# Side-chain replacements in a nanobody directed at a Periconia EthD domain-containing protein

The surface covered by the nanobody, on an EthD domain-containing protein from Periconia, comprised a helical stretch of mixed charged and hydrophobic residues, a neighbouring strand and adjoining loops.

Target sequence: MSTSTAKPAVIITCLYPRVPEFSFNTDYYLSTHIPLAKELWGPLGMGRVSVAEVTGSPDYAYKITIEFKDLESWETALEDESTRRLGDDGKNFTNSKPVFIAGNVIG

Starting nanobody: QVQLVESGGGLVQAGGSLRLSCAASGSFNVDATRGWYRQAPGKQRELVAAINLRGITNYADSVKGRFTLSRDNAKNTVYLQMNSLKPEDTAVYYCNVKLGGNYWGQGTQVTVSS

Computed backbone of the complex, before any changes:
């Protein structure tokens, strides 16, 4: 049984840069955007999602950690046409363009 | 919404070189599959070169050894270095991003004279 010891092969980090006139509607993000991401990417291999407000950095305001089954699943999620909805939804909560960084889990 | 702007096309003599650039703007910055396609008059659009998020580059057989695809994620830009150009490379070159489907640039003309 691999339920509690299973870990993702890939971790995605999503960062929202601090930009001039930075704005971020956290209520919308947590109540609408994140549930949309789970709906669309869950079937494509997305696992746990953690949203954190960044402390101490002048460059980034929010950091999201997203677990994915593997790198191929992440690639599939990015290319899936439903992912356009997630990109388009950004205008509803922020003026910042996120940066996505994928990494293979090695430890 | 992703917007793609190609540049660097033009007229060049056979044997010459050109460097195409494709800057992307839009919803988010990510290492999505990106590349270049081309379409000559009366022909179907064909893959020239693409690089996926794993860093694997795929080239059409007709351009291998002559063209090099590279990317600069900080500038959200991909480049196609085209060396040893031949008249059969004459086409409109289109930038492509696979992110929530396909996005295409407006195209840039490359004309190789003999």
């Amino acid at each position: 049984m691999s339920t509690s010891t299973a870990k993702p092969a890939v971790i995605i980090t999503c960062l929202y840069p601090r930009v001039p006139e930075f704005s971020f509607n956290t209520d919308y993000y947590l109540s609408t955007h994140i549930p949309l991401a789970k709906e669309l990417w869950g079937p494509l291999g997305m696992g746990r999602v953690s949203v954190a407000e960044v402390t101490g950095s002048p460059d980034y305001a929010y950091k999201i950690t997203i677990e994915f089954k593997d790198l191929e699943s992440w690639e599939t999620a990015l290319e899936d046409e439903s992912t356009r909805r997630l990109g388009d939804d950004g205008k509803n909560f922020t003026n910042s363009k996120p940066v996505f960084i994928a990494g293979n889990v090695i430890g | 919404q992703v917007q793609l702007v190609e540049s660097g096309g033009g007229l060049v003599q056979a044997g010459g070189s050109l460097r195409l650039s494709c800057a992307a703007s839009g919803s988010f910055n990510v290492d999505a599959t990106r590349g270049w396609y081309r379409q000559a008059p009366g022909k179907q659009r064909e893959l020239v070169a693409a690089i996926n998020l794993r860093g694997i580059t795929n080239y059409a057989d007709s351009v291998k050894g002559r063209f090099t695809l590279s990317r600069d994620n900080a500038k959200n830009t991909v480049y196609l270095q085209m060396n040893s150009l031949k008249p059969e490379d004459t086409a409109v070159y289109y930038c492509n991003v696979k992110l929530g489907g396909n996005y295409w640039g407006q195209g840039t003309q490359v004309t190789v004279s003999s």

All structures were predicted, and the binding outcomes were computed from their interfaces rather than measured. Residues are numbered sequentially along each chain, without an antibody numbering scheme.

In the starting model, the binder's first complementarity-determining region (CDR1) paired with the target strand through the Asn29 backbone, while Phe28 and Val30 lay against target Phe100. Leu53 and Arg54 of CDR2 met target Leu71, and CDR3 ran along target Leu78, Glu79 and Arg84. Each mutant was made from, and compared with, the best design so far, termed the incumbent.

## Asn29Ser/Val30Ile/Gly101Ser/Asn102Ser

The predicted outcome of Asn29Ser/Val30Ile/Gly101Ser/Asn102Ser was a large loss of binding. Asn29 had formed backbone hydrogen bonds with target Pro98 and Phe100, as had Gly101 with target Glu79. Val30 had rested on target Leu78 and Phe100, whereas Asn102 was peripheral. The mutant could not be placed reliably, and no single replacement could be blamed.

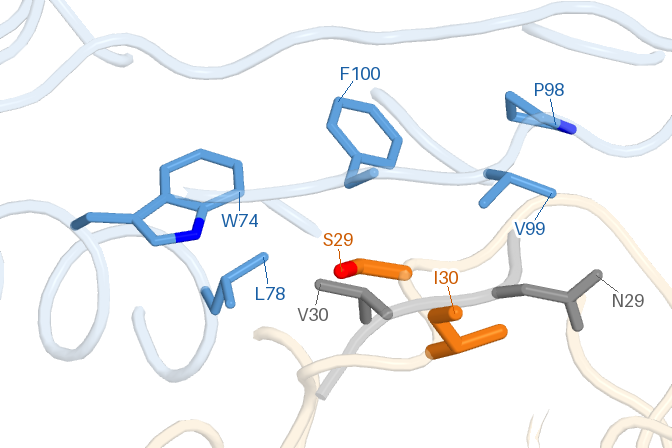
Asn29Ser and Val30Ile, with old side chains in gray, new ones in orange, and target Trp74, Leu78, Pro98, Val99 and Phe100 in blue. Throughout, dashed lines are the polar contacts of just the one model drawn; some don't hold up in repeat predictions, and the text doesn't count them.

## Tyr103Phe

Once Tyr103Phe was made, the binder was expected to grip the target about as tightly as the incumbent, which was retained. Removing the hydroxyl eliminated a hydrogen bond to target Arg84, but the ring still lay against that residue, and the Gly26 backbone gained a bond to target Lys97. The hydroxyl therefore appeared dispensable.

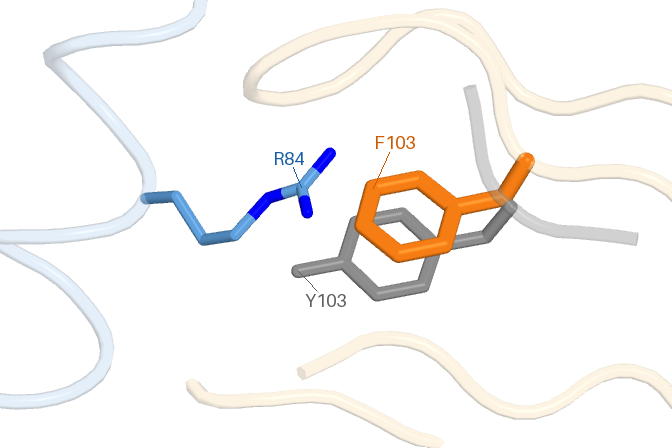
Tyr103Phe beside target Arg84.

## Gly100Tyr

Gly100Tyr, when compared with the incumbent, produced much looser predicted binding. The tyrosine preserved the backbone hydrogen bonds to target Leu78 and Arg84 and added packing against target Thr83 and Arg84. However, Gln1 lost its bond to target Asp88, and Ser27 came away from target Gly87. Accommodating a ring where there had been no side chain may have displaced these other parts of the binder.

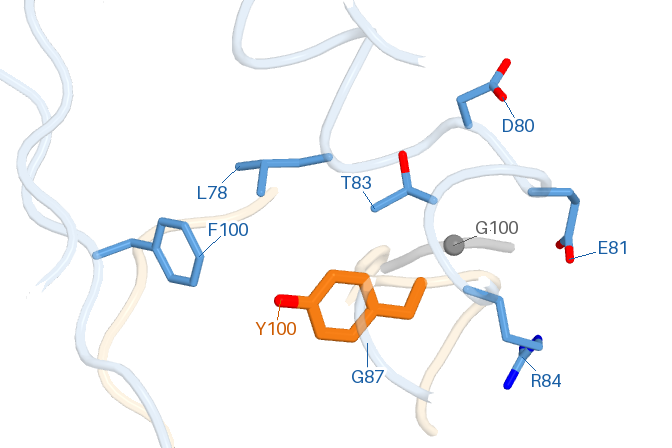
Gly100Tyr among target residues including Leu78, Thr83 and Arg84.

## Ser27Thr/Lys98Glu/Gly100Trp/Tyr103Glu

Far weaker binding was computed for Ser27Thr/Lys98Glu/Gly100Trp/Tyr103Glu. The original residues had engaged target Gly87, Glu79, Leu78 and Arg84, and no dependable arrangement emerged for their successors. Repulsion between Glu98 and target Glu79 was a plausible cause, as was the bulk of Trp100, but neither was tested alone.

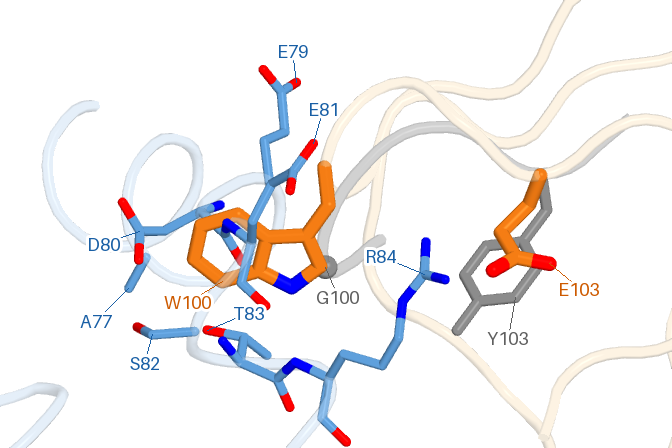
Gly100Trp and Tyr103Glu laid onto the incumbent's pose, near target Glu79, Thr83 and Arg84.

## Leu53Val

The modelled outcome of Leu53Val was an improvement in binding, and this mutant became the incumbent. Leucine had touched target Leu71 and Glu75, whereas the shorter valine reached only the glutamate. The bond from Gly26 to target Lys97 also appeared, but it had accompanied Tyr103Phe without benefit, so the contacts did not readily explain the gain.

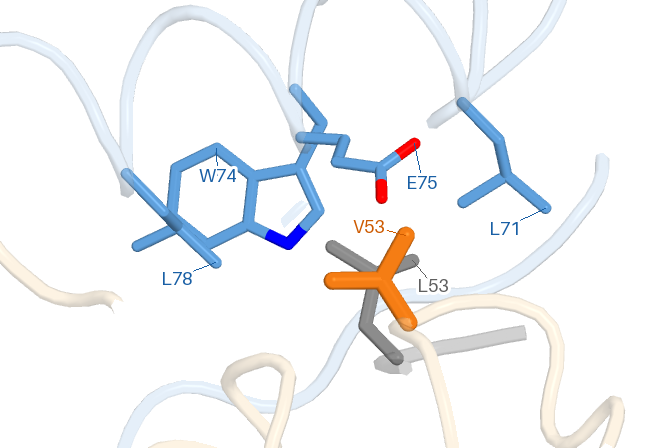
Leu53Val with target Leu71, Trp74, Glu75 and Leu78.

## Val30Met

With Val30Met in place, the binder was predicted to hold the target more loosely than the incumbent did. Valine had fitted against target Leu78 and Phe100, but methionine only grazed the latter. Gly26 and Asn29 lost their bonds to target Lys97 and Pro98, respectively, and Ser27 its packing against target Gly87. This hydrophobic site seemed to suit a compact side chain better than a long, flexible one.

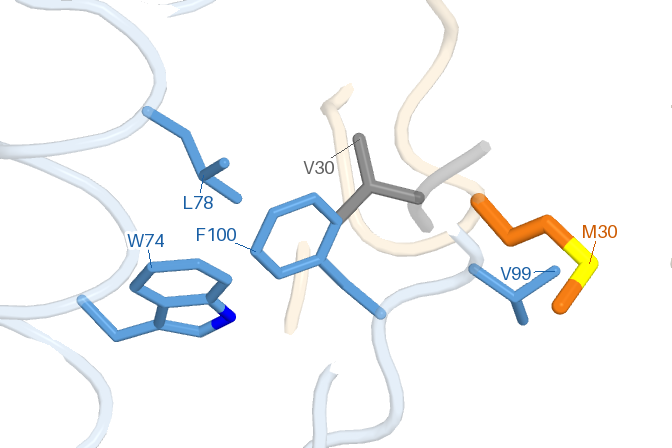
Val30Met with target Trp74, Leu78, Val99 and Phe100.

## Asp31Leu/Arg34Met/Val53Leu/Asn102Asp

Relative to the incumbent, Asp31Leu/Arg34Met/Val53Leu/Asn102Asp gave roughly equivalent predicted binding and was not carried forward. Leu53 regained target Leu71, Leu31 and Asp102 brushed target Leu78 and Arg84, respectively, and position 34 remained without a steady partner. Meanwhile, Phe28 lost contact with target Thr83, and Arg54 with target Glu72. Gains and losses may have cancelled.

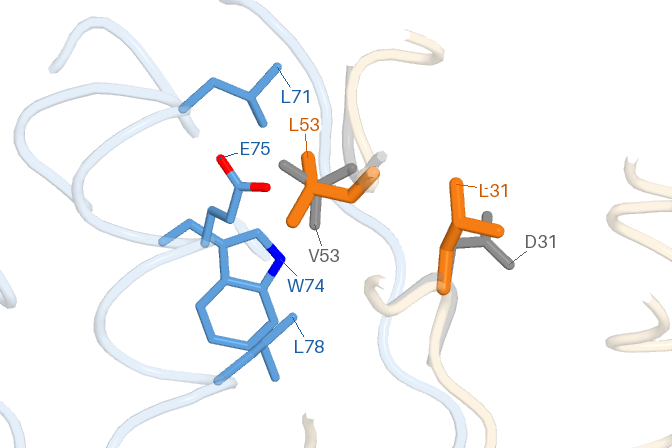
Val53Leu and Asp31Leu with target Leu71, Trp74, Glu75 and Leu78.

## Ser27Ala/Asp31Leu/Val53Ile/Tyr103Gln

Tighter binding was computed for Ser27Ala/Asp31Leu/Val53Ile/Tyr103Gln, which became the incumbent. Ile53, branched like valine but longer, reached target Leu71 as well as Glu75. Leu31 made only glancing contact with target Leu78, although it removed a negative charge near an acidic helix. Either change may have helped, but their contributions were not separated.

Several interactions proved expendable in this combination. Ala27 stayed against target Gly87 without the serine's hydrogen bond, Gln103 largely relinquished target Arg84, and Arg54 left target Glu72.

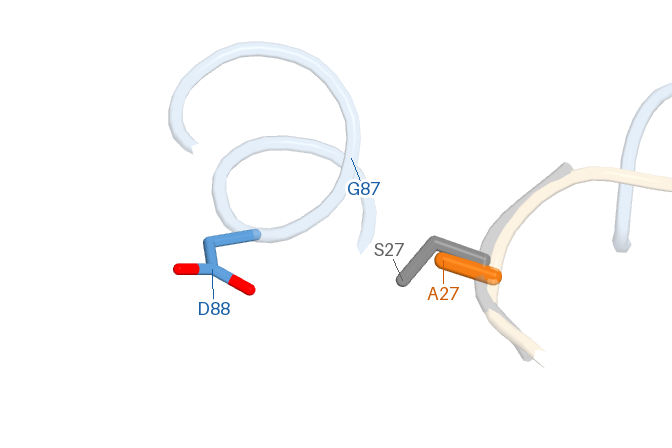
Ser27Ala beside target Gly87 and Asp88.

## Phe28Ile

The outcome of Phe28Ile was essentially no change in predicted binding, and the incumbent stood. The phenyl ring had spanned target Thr83, Leu86, Gly87 and Phe100, whereas isoleucine settled against target Pro98 and Phe100. A smaller hydrophobic side chain evidently could serve here, even without reaching the helix.

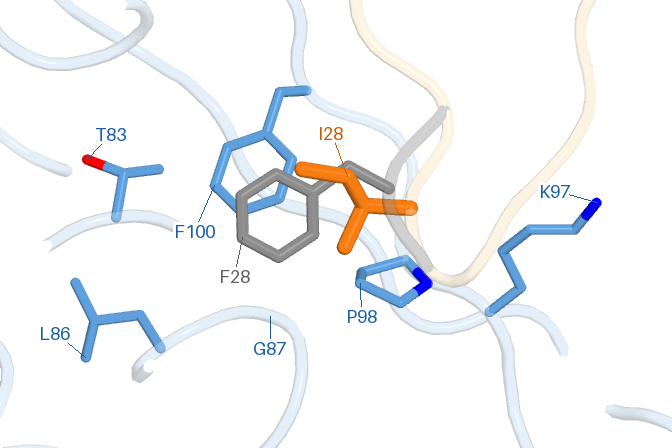
Phe28Ile among target residues including Leu86, Gly87, Pro98 and Phe100.

## Asn29Ile

After Asn29Ile, the binder's predicted grip was far looser than the incumbent's. Isoleucine kept both backbone bonds to target Pro98 and Phe100 and the packing against target Val99, so the local contacts did not explain the loss. Elsewhere, Asn52 gained contact with target Glu75, while Gly26 and Ala27 parted from target Lys97 and Gly87, suggesting that the loop had shifted.

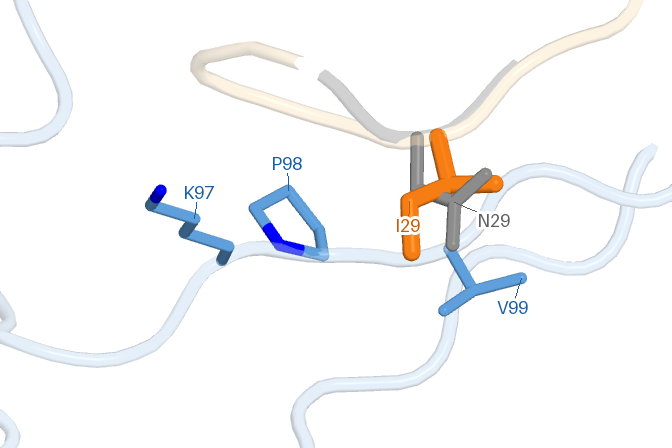
Asn29Ile beside target Lys97, Pro98 and Val99.

## Phe28Leu/Val30Phe/Ile53Asp/Lys98Val

Set against the incumbent, Phe28Leu/Val30Phe/Ile53Asp/Lys98Val produced much looser modelled binding. Its position on the target was too uncertain for contacts to be assigned. Phe30 may have crowded target Leu78 and Phe100, where valine had fitted, and Asp53 would have brought a carboxylate to the site of isoleucine's packing against target Leu71 and Glu75. The other two replacements also altered contact residues and could have contributed.

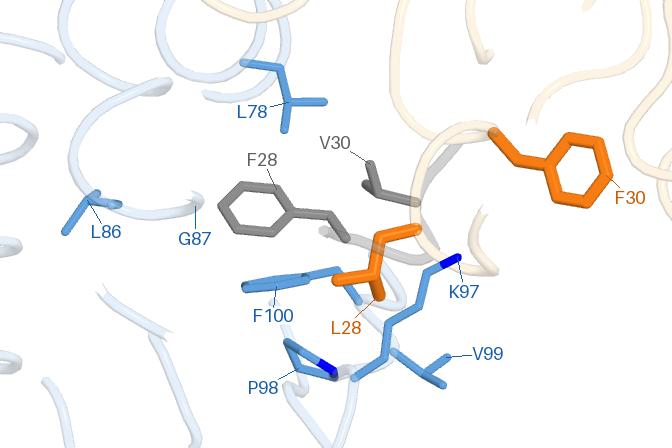
Phe28Leu and Val30Phe laid onto the incumbent's pose, near target Leu78, Leu86 and Phe100.

## Asn29Met/Val30Glu

The calculation for Asn29Met/Val30Glu indicated far weaker binding. No trustworthy complex was obtained once both the strand-pairing asparagine and its neighbour were changed. Burying a glutamate against target Leu78 and Phe100, in place of valine, would probably be costly, although the methionine may have shared responsibility.

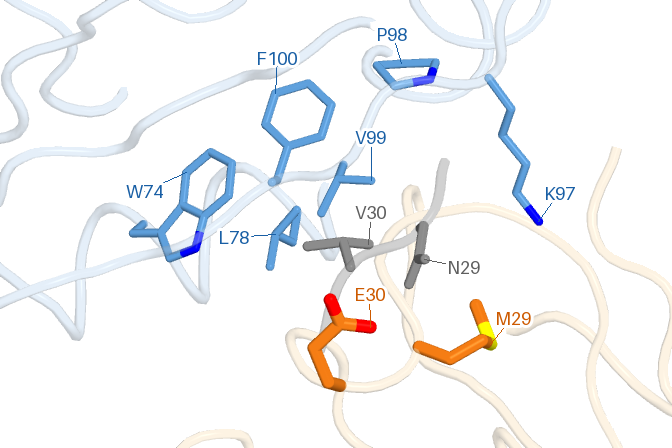
Asn29Met/Val30Glu laid onto the incumbent's pose, near target Leu78, Pro98, Val99 and Phe100.

## Asn29Gly

For Asn29Gly, the predicted result was a large loss of engagement. Glycine retained the backbone bond to target Phe100 but lost the bond to target Pro98 and the packing against target Val99. Ala27 and Phe28 both withdrew from target Gly87, and Phe28 also from target Phe100. The asparagine side chain may thus have supported a loop shape that neither flexible glycine nor branched isoleucine maintained.

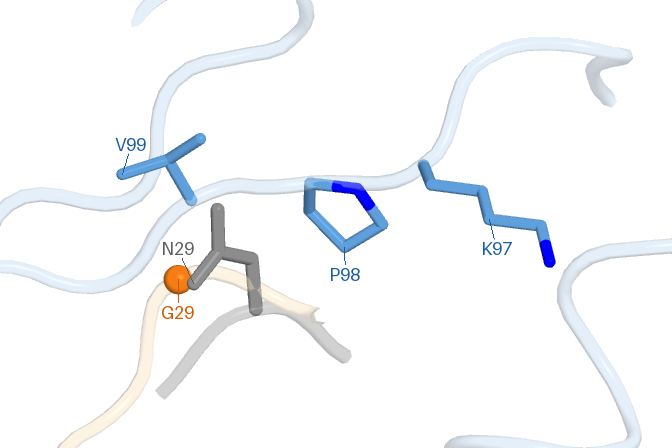
Asn29Gly beside target Lys97, Pro98 and Val99.

## Leu99Phe/Gln103Tyr

Once Leu99Phe/Gln103Tyr was introduced, the binder was expected to hold the target much more loosely than the incumbent did. Phe99 still met target Leu78, and Tyr103 restored packing against target Arg84, yet Gly26 and Ala27 lost target Lys97 and Gly87. Because earlier incumbents had carried Tyr103, the larger ring at position 99 was the likelier cause, though it was not isolated.

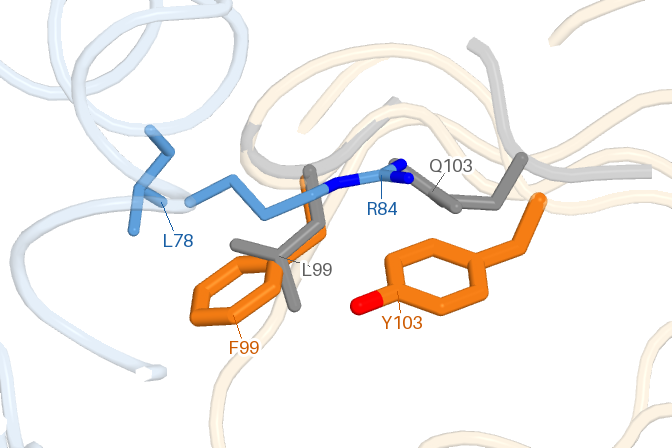
Leu99Phe/Gln103Tyr with target Leu78 and Arg84.

## Ala27Ser/Arg54Leu/Leu99Ile/Gln103Met

Ala27Ser/Arg54Leu/Leu99Ile/Gln103Met yielded far looser predicted binding than the incumbent. Arg54 had lain against target Leu71 and formed a salt bridge with target Glu75, which leucine could not reproduce, and Ile99 altered the branching next to target Leu78. Either might have mattered more than restoring Ser27 or changing the peripheral Gln103, but the mutant lacked a reliable binding geometry against which to check this.

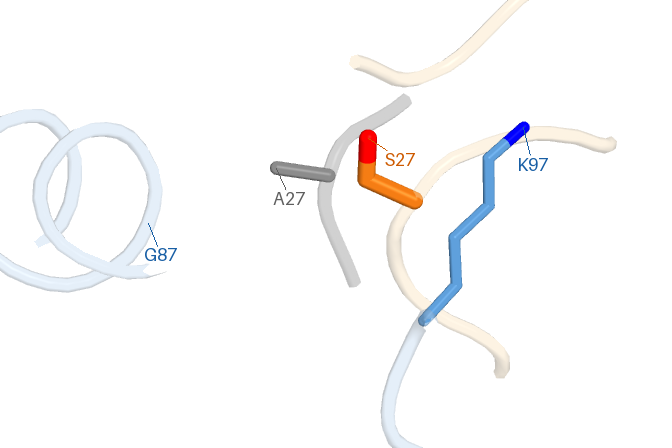
Ala27Ser with target Gly87 and Lys97.

## Phe28Ser

Weaker binding to the target was computed for Phe28Ser. Like isoleucine before it, serine gave up the ring's helical contacts and touched target Pro98 and Phe100, but this time Ala27 also lost target Gly87. The comparison suggested that position 28 needed hydrophobic bulk, which a small polar residue could not supply.

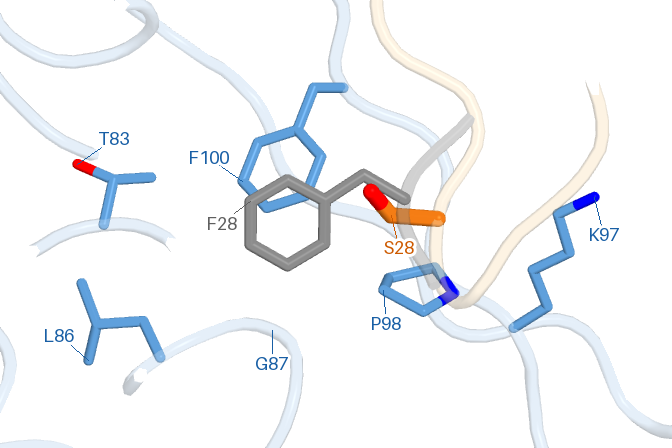
Phe28Ser among target residues including Leu86, Gly87, Pro98 and Phe100.

## Asn29Met/Leu99Trp

The modelled consequence of Asn29Met/Leu99Trp was a large loss of binding. Met29 kept target Val99 and Phe100 as partners but lost the backbone bond to target Pro98. Trp99 merely skimmed target Leu78 and Thr83, whereas leucine had packed against the former, and Ala27 again left target Gly87. Disturbed strand pairing and an oversized ring could each have contributed.

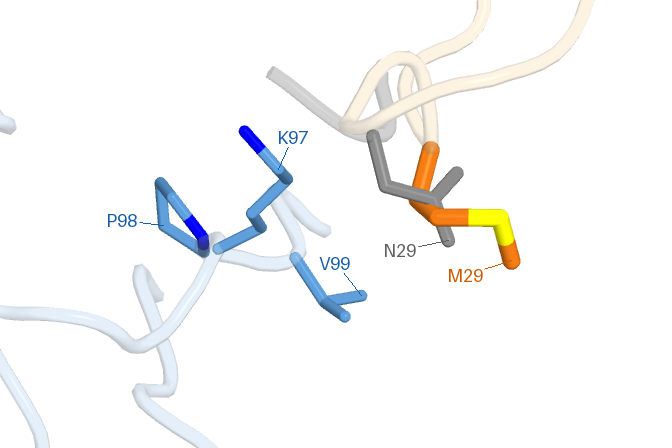
Asn29Met beside target Lys97, Pro98 and Val99.

## Arg34Met/Thr57Ile

With Arg34Met/Thr57Ile, the binder was predicted to grip the target more tightly than the incumbent, and both replacements were kept. Neither position made steady contact with the target before or after, so direct interactions offered no explanation. The more hydrophobic residues may have influenced how CDR1 and CDR2 were supported, but neither was examined alone.

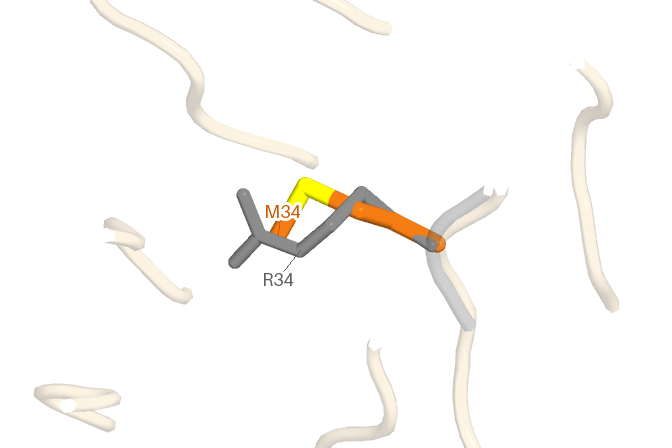
Arg34Met, with no target residue near enough to be drawn.

## The resulting design and the preferences of the target

The best design overall carried Ser27Ala/Asp31Leu/Arg34Met/Leu53Ile/Thr57Ile/Tyr103Gln, and its predicted binding was far stronger than that of the starting nanobody.

Final sequence: QVQLVESGGGLVQAGGSLRLSCAASGAFNVLATMGWYRQAPGKQRELVAAINIRGIINYADSVKGRFTLSRDNAKNTVYLQMNSLKPEDTAVYYCNVKLGGNQWGQGTQVTVSS

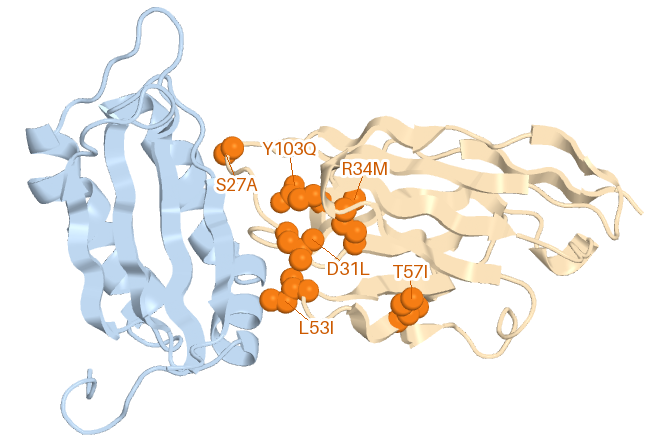
The final complex, with the target in pale blue, the binder in pale orange and side chains that differ from the start as orange spheres.

The predictions favored preserving the core of CDR1. This meant a sizeable hydrophobic residue, phenylalanine or isoleucine, at position 28, asparagine at 29 for pairing with target Pro98 and Phe100, and compact valine at 30 against target Leu78 and Phe100. A small residue at 27 lay against target Gly87, and that packing was lost in every mutant of weaker predicted binding that could be placed reliably.

Along the acidic helix, the favored design presented a branched aliphatic residue at 53 to target Leu71 and Glu75, with Arg54 forming a salt bridge to that glutamate. Thr33, which was never varied, hydrogen-bonded to target Glu75 and Glu79. In CDR3, Lys98 met target Glu79 and Leu99 met target Leu78, while Gly100 and Gly101 bonded to the target backbone. Position 103 did not require tyrosine.

The predictions argued against replacing Asn29, lengthening Val30, making position 28 small and polar, or adding bulk at Gly100. Aromatic residues at 99 and acidic ones at 30, 53 or 98 were also disfavored, although only in combined mutants. Predicted gains came from adjusting position 53 and the periphery while the central contacts were left intact.